The target is a genetic competence transcription factor from Acholeplasma, possibly a single domain of it.

Target sequence: MINYIKNDFDGGMTYPNKELIERSALGVIKKLCMRNLFTLEGYLKATKKTFNLGYKVPIYINDHHIFIYTKALKDYDNIFINYTEIKEVKSNKFGIEITFNNLEKIEVKLSIKNYKRLVMTIFSLYKYKESLVWMHFHQLSLDIVHHTHVIIIDEKTINNKGV

Starting minibinder: MAEVKNRIYQLSAQIYNKFVDKLSQEHVDKLLNFLMNNLTFEAMEEILKEFKQVMKPKDYKKFEALMNELREAMEKLEELIAAQ

Backbone model:
């Protein structure tokens, strides 16, 4: 289970359990991509071109590992956050507070508007993948649409992650 | 049919990402609901009419162009469904 990936004193690692450790958080992401038979660079090039997007394109590794991130990919302070493990999101004056399915919480400097932007991109990536006919049988047993509801506290509650 | 659906979802991501910073939070939420939950011709025309009144003319022109591409893809999808 991976809630997020960030750099720490001794390198980049997965949280909460430090199941993967590399020289950087980006290194952990690249390793996960390779384990899923693609390169991060190739994925980003193809996805940006196909969707004509430039803003922090989510890294869709598989249906259990979909990462959004808060800063440039190589920024030491960047955090990769696994959308599939998010239970709820609350807006506050400094950004958003994310609660994961295991009730762990982190606070990040990401506006609720930009969080919704990333979620819309994930939805479009999911629907694009779903529309590929030859992949349909491989997805019949996957529980892709059981993402938790997203609750946003700024007097408006979004109660569905949509994926 | 898969090519038309792919085009619809490509356009949906492009539209939202390009214009989220050009709209108030109220209108961003309306656009999100349209693209994710209520992708109909009627909802599209309501969005176009309302956003014309609140967007800067240059931004609206670009927005309308992409929405027209989305309409064309939606029309093609309906045509393919009707031919089945």
């Amino acid at each position: 289970m991976i809630n997020y990936i960030k750099n720490d004193f001794d390198g980049g690692m997965t949280y909460p359990n430090k199941e993967l450790i590399e020289r950087s958080a980006l290194g952990v992401i690249k390793k996960l991509c390779m384990r899923n038979l693609f390169t991060l660079e190739g994925y980003l090039k193809a996805t940006k071109k196909t969707f004509n997007l430039g803003y922090k394109v989510p890294i869709y590794i598989n249906d259990h590992h979909i990462f959004i991130y808060t800063k440039a990919l190589k920024d030491y302070d960047n955090i990769f956050i696994n959308y599939t493990e998010i239970k709820e999101v609350k807006s506050n004056k400094f950004g958003i507070e994310i609660t994961f399915n295991n009730l762990e919480k982190i606070e990040v400097k990401l506006s609720i508007k930009n969080y919704k932007r990333l979620v819309m991109t994930i939805f479009s990536l999911y629907k694009y993948k779903e529309s590929l006919v030859w992949m349909h049988f491989h997805q019949l047993s996957l529980d892709i649409v059981h993402h938790t509801h997203v609750i946003i506290i700024d007097e408006k509650t979004i109660n569905n992650k949509g994926v | 049919m898969a090519e038309v659906k792919n085009r619809i979802y490509q356009l949906s991501a492009q539209i939202y990402n390009k214009f989220v910073d050009k709209l108030s939070q109220e209108h961003v939420d309306k656009l999100l609901n349209f693209l994710m939950n209520n992708l109909t011709f009627e909802a599209m025309e309501e969005i176009l009419k309302e956003f014309k009144q609140v967007m800067k003319p240059k931004d609206y022109k670009k927005f309308e162009a992409l929405m027209n591409e989305l309409r064309e893809a939606m029309e093609k999808l309906e045509e393919l469904i009707a031919a089945q």

All structures and effects described here come from computational prediction, not from measurement.

### Variant 1: N6Q

With N6Q, the modelled interface improves. In the binder's first helix, both Asn6 and Gln6 lie against target Tyr128 and hydrogen bond to Ser131. The partners are unchanged, so the extra methylene may simply let the amide reach them more comfortably. This variant becomes the incumbent, the best design so far.

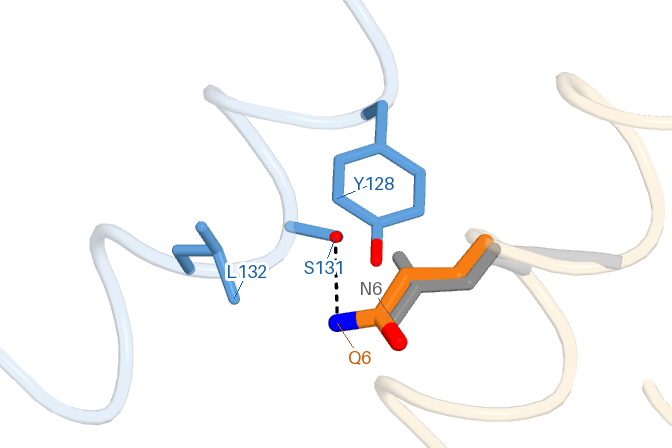
N6Q beside Tyr128, Ser131 and Leu132, with the old side chain gray, the new one orange and target residues blue. Here and below, any dashes link polar atoms that lie close in one sampled model; only those that persist from model to model count as bonds in the text.

### Variant 2: D21Y, D29Y, L32Y

Together, D21Y, D29Y and L32Y are predicted to destabilize the complex severely. In the incumbent, Asp21 and Asp29 form salt bridges with target Arg117 and Lys116 respectively, while binder Leu32 rests on target Lys116 and Met120. The variant cannot be placed reliably and is dropped. Losing two charge pairs while adding three bulky rings is a plausible cause.

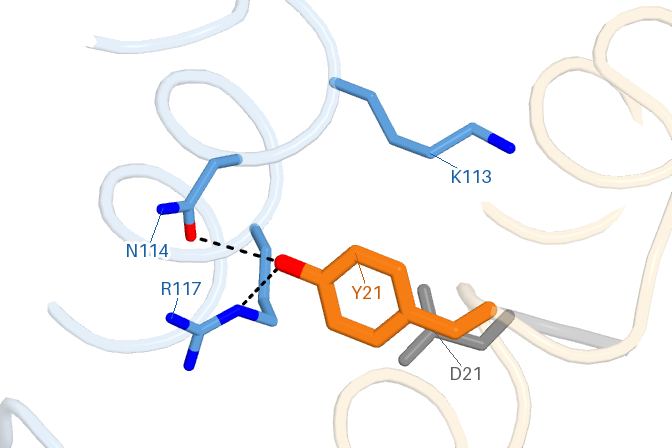
D21Y with target Lys113, Asn114 and Arg117.

### Variant 3: Q10I

The Q10I variant is predicted to bind better and is kept. Ile10, in helix 1, retains glutamine's contacts with target Thr50, Phe51 and Tyr128 but gives up a hydrogen bond to the Thr50 backbone. Binder Gln14 also loses its packing against target Phe51 and Asn52. A branched hydrocarbon probably suits this largely aromatic patch enough to outweigh those losses.

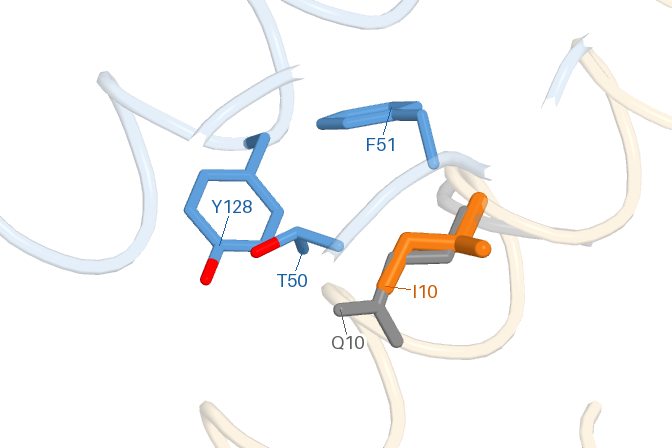
Q10I among target Thr50, Phe51 and Tyr128.

### Variant 4: I10H

The modelled interface deteriorates sharply with I10H. No trustworthy binding arrangement emerges, so the new contacts are unknown. A flat, polar imidazole may fit poorly where isoleucine meets target Thr50, Phe51 and Tyr128. Ile10 stays.

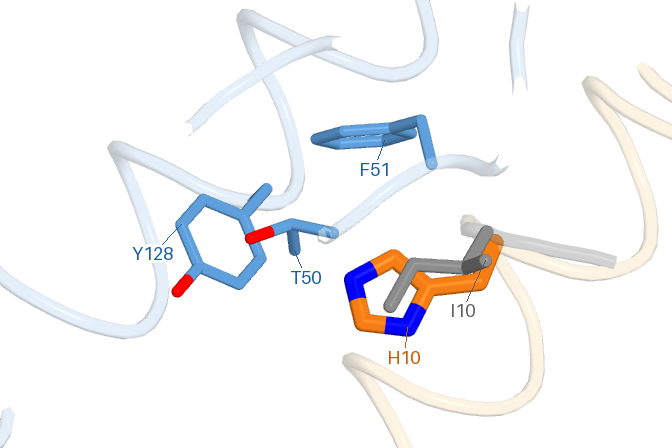
I10H next to target Thr50, Phe51 and Tyr128.

### Variant 5: D21Y

On its own, D21Y leaves predicted binding about the same. Tyr21 trades the salt bridge for packing against target Lys113, Asn114 and Arg117, with hydrogen bonds to the last two, apparently an even exchange. This suggests that variant 2 suffered from its other substitutions, or from the combination. The incumbent keeps Asp21.

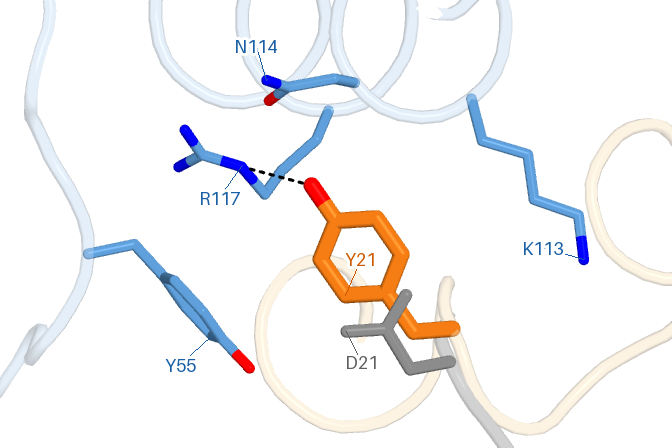
D21Y near target Tyr55, Lys113, Asn114 and Arg117.

### Variant 6: A13Q, N17V

Pairing A13Q with N17V gives a design predicted to bind far worse, and neither is kept. In the incumbent's first helix, Ala13 touches target Phe51, while Asn17 contacts target Leu53 and Arg117 and hydrogen bonds to Thr121. The variant's placement is too uncertain to interpret. Glutamine may crowd the interface, and valine cannot form a side-chain hydrogen bond, but their effects are not separated.

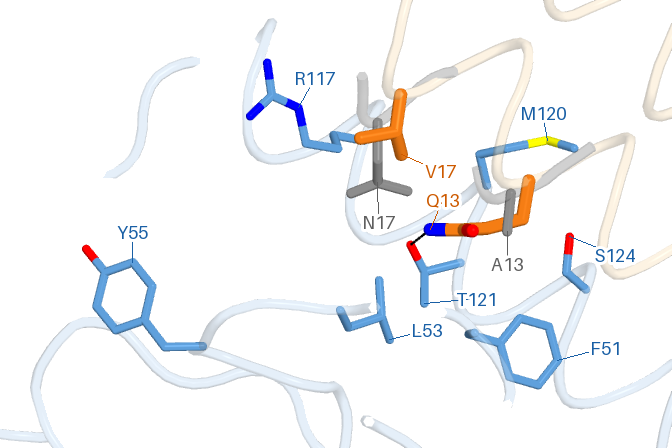
A13Q and N17V with target residues including Phe51, Leu53, Arg117 and Thr121.

### Variant 7: A2S, Q25D

A2S and Q25D are jointly predicted to stabilize the complex, and both carry forward. Binder residue 2 only grazes target Ser131, before and after. In helix 2, Gln25 brushes target Lys113 and Lys116, and Asp25 just Lys113. A negative charge near these lysines could help, though such marginal contacts do not establish the cause.

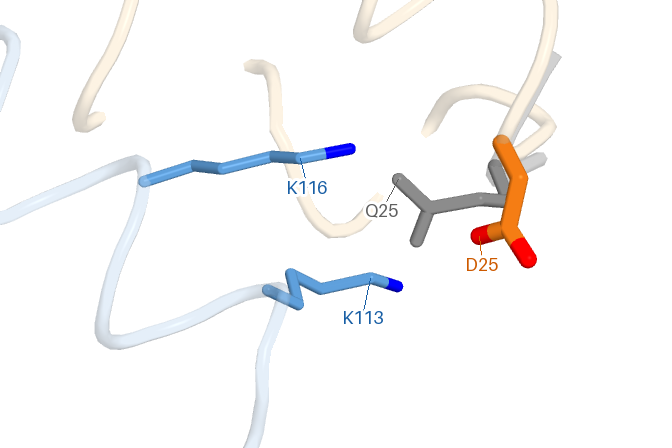
Q25D near target Lys113 and Lys116.

### Variant 8: E3K

E3K makes no appreciable difference to the modelled interface. Neither side chain at this early helix 1 position holds a lasting contact with the target, which probably explains why reversing the charge is tolerated. Glu3 remains.

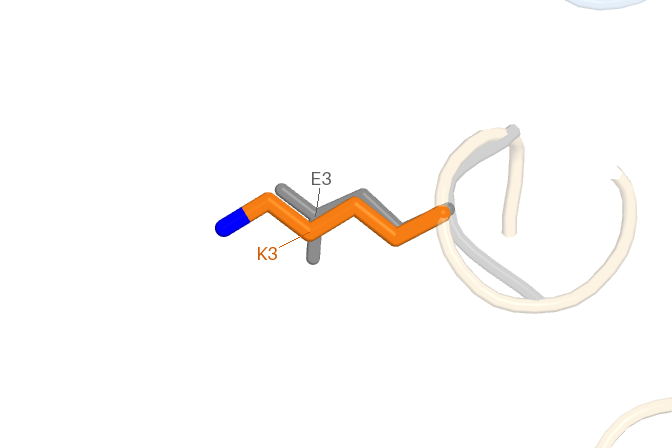
E3K, with no target residue close enough to draw.

### Variant 9: A13G

A13G is predicted to destabilize the complex greatly. Ala13 now nestles against target Phe51 and Leu53, whereas glycine offers only a backbone hydrogen bond to Ser124. Binder Gln14 regains some packing but loses its hydrogen bond to the target Phe51 backbone, and binder Lys5 and Tyr9 each lose a contact. Removing the methyl likely leaves a gap and weakens the helix, and Ala13 is retained.

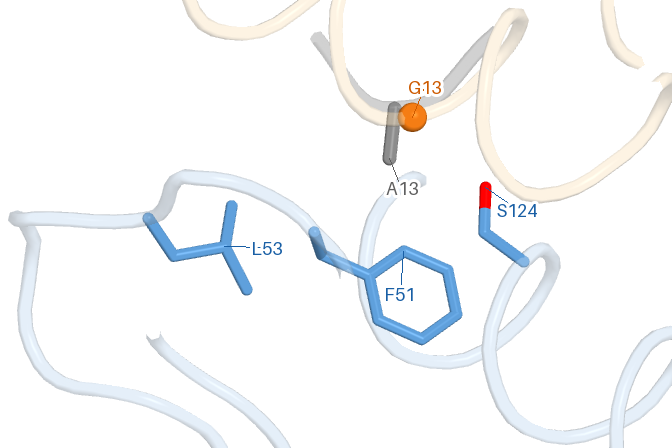
A13G facing target Phe51, Leu53 and Ser124.

### Variant 10: A13M

With A13M, the design is predicted to bind much worse and is set aside. Methionine keeps the contacts with target Phe51 and Leu53 and adds Ser124. However, binder Tyr9 leaves Ser124, Ile10 leaves target Thr50, and Gln14 loses its bond to the target backbone. The longer side chain may displace its neighbors, suggesting a space sized for alanine.

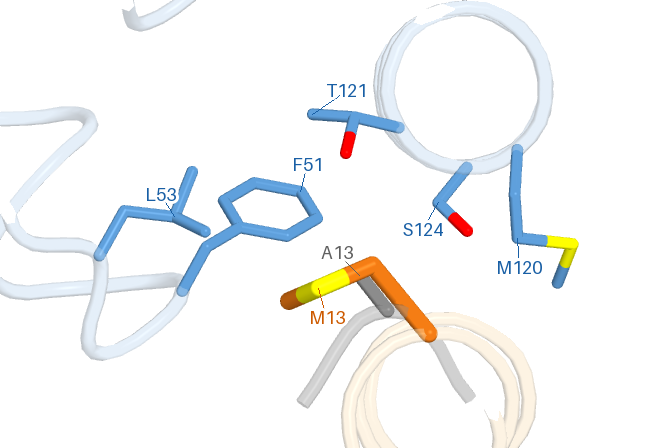
A13M amid target Phe51, Leu53, Met120, Thr121 and Ser124.

### Variant 11: K5I, Y16F, L32M

The modelled interface improves when K5I, Y16F and L32M arrive together, giving a new incumbent. Ile5 touches target Ser131, as lysine did. Phe16 keeps tyrosine's contacts with target Arg117 and Met120 and adds Lys116. Met32 stays on target Lys116 but exchanges Met120 for Val119.

Elsewhere, binder Tyr9 gains target Phe123, binder Val20 gains target Arg117, and the binder's Leu23 forms a backbone hydrogen bond with target Lys113. Lysine and arginine have hydrocarbon stems that can support nonpolar packing, so a snugger fit is plausible, but no single substitution can take the credit.

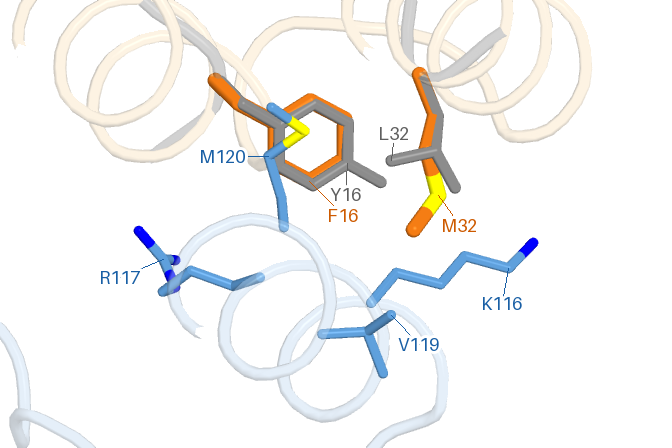
Y16F and L32M with target Lys116, Arg117, Val119 and Met120, the old binder overlaid on the new pose.

### Variant 12: D25W, T40N, E78K

Combining D25W, T40N and E78K is predicted to destabilize the complex, so all are discarded. Asp25 by now forms a salt bridge with target Lys113, which tryptophan replaces with packing against Ile112 and Lys113. Binder Gln14 also loses touch with target Leu53. Binder positions 40, in a loop, and 78, in helix 4, have no persistent target contacts, making the lost charge pair the likeliest, though unproven, cause.

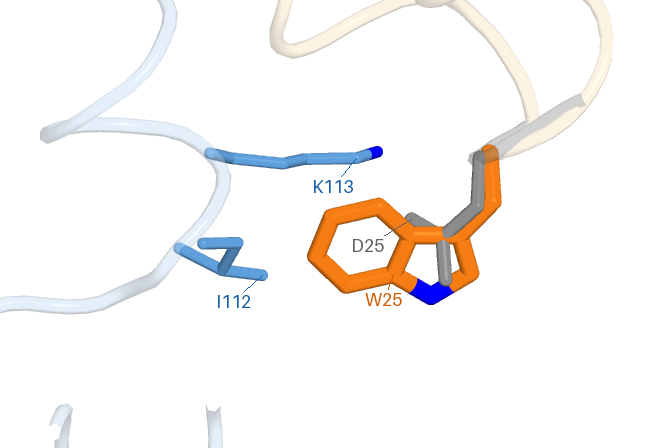
D25W beside target Ile112 and Lys113.

### Variant 13: E78L

Predicted binding is essentially unchanged by E78L. The binder shifts its placement, but neither glutamate nor leucine engages the target consistently from this helix 4 site. The incumbent stands.

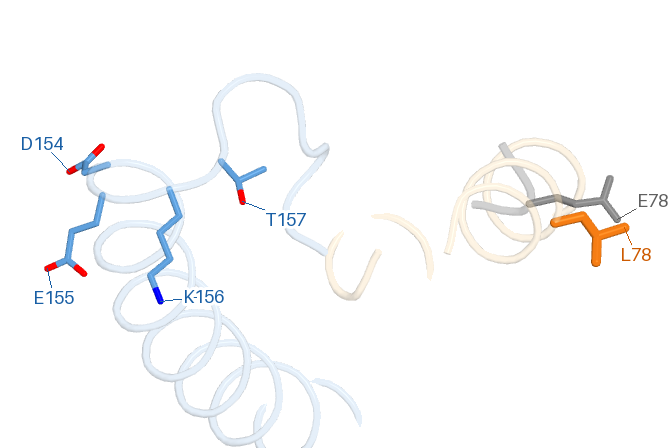
E78L with target Asp154, Glu155, Lys156 and Thr157.

### Variant 14: I10L

Under I10L, the modelled interface deteriorates. Leucine reaches the same target residues, Thr50, Phe51 and Tyr128, yet binder Ala13 and Gln14 both lose contact with target Leu53. Moving the branch one carbon outward may alter how helix 1 sits, so shape seems to matter alongside hydrophobicity. Ile10 is kept.

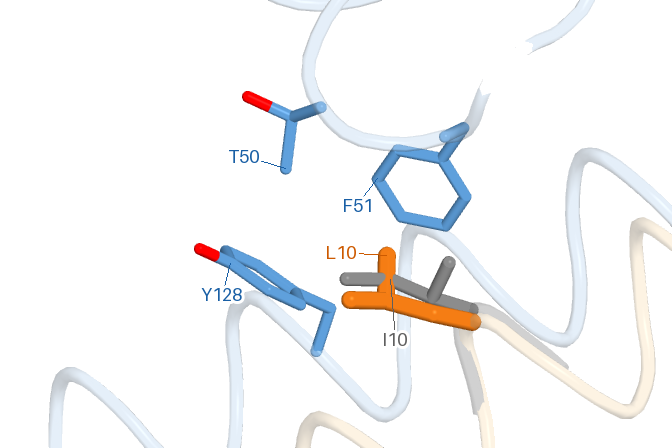
I10L against target Thr50, Phe51 and Tyr128.

### Variant 15: N37S, I81Q

N37S and I81Q leave the modelled interface about as good as before and are not adopted. These binder positions, in helices 2 and 4, make no sustained target contact in either form, consistent with the neutral result.

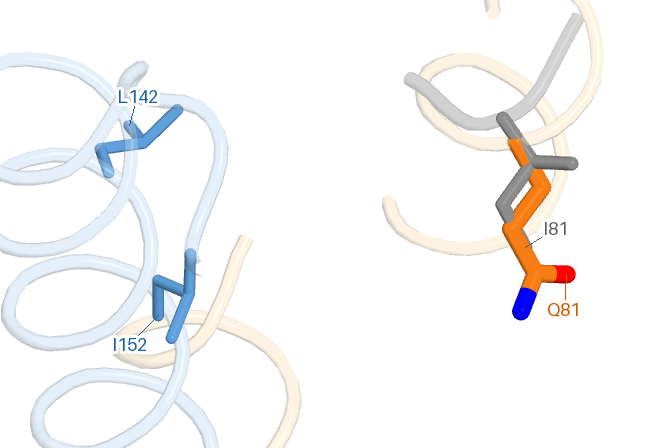
I81Q with target Leu142 and Ile152.

### What the target wants

The best design is variant 11, carrying A2S, K5I, N6Q, Q10I, Y16F, Q25D and L32M. It is predicted to bind far better than the start, with a confidently modelled interface.

Final sequence: MSEVIQRIYILSAQIFNKFVDKLSDEHVDKLMNFLMNNLTFEAMEEILKEFKQVMKPKDYKKFEALMNELREAMEKLEELIAAQ

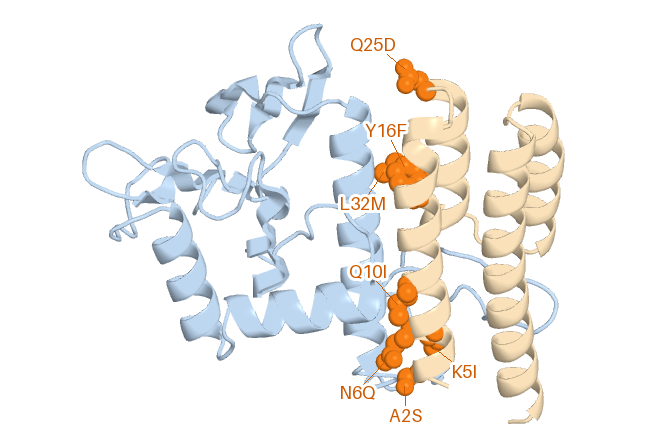
The final complex, with the target pale blue, the binder pale orange and side chains that differ from the start as orange spheres.

The predictions favor a closely fitted first helix: glutamine at 6 against target Tyr128, isoleucine at 10 on the Thr50, Phe51 and Tyr128 patch, and alanine at 13 against Phe51 and Leu53. Binder Gln14 and Asn17 add hydrogen bonds to the target's Phe51 backbone and Thr121.

Aromatic or aliphatic side chains at binder positions 9, 16, 20, 32, 35 and 36 cover the target helix around Met120 and Phe123, though none is tested alone. Aspartates at 21, 25 and 29 pair with target Arg117, Lys113 and Lys116 respectively, with tyrosine an equal alternative at 21.

The predictions disfavor histidine or leucine at 10, glycine or methionine at 13, and the tested combinations that remove Asn17, Asp25 or Asp29. Substitutions confined to positions away from the interface bring no predicted gain.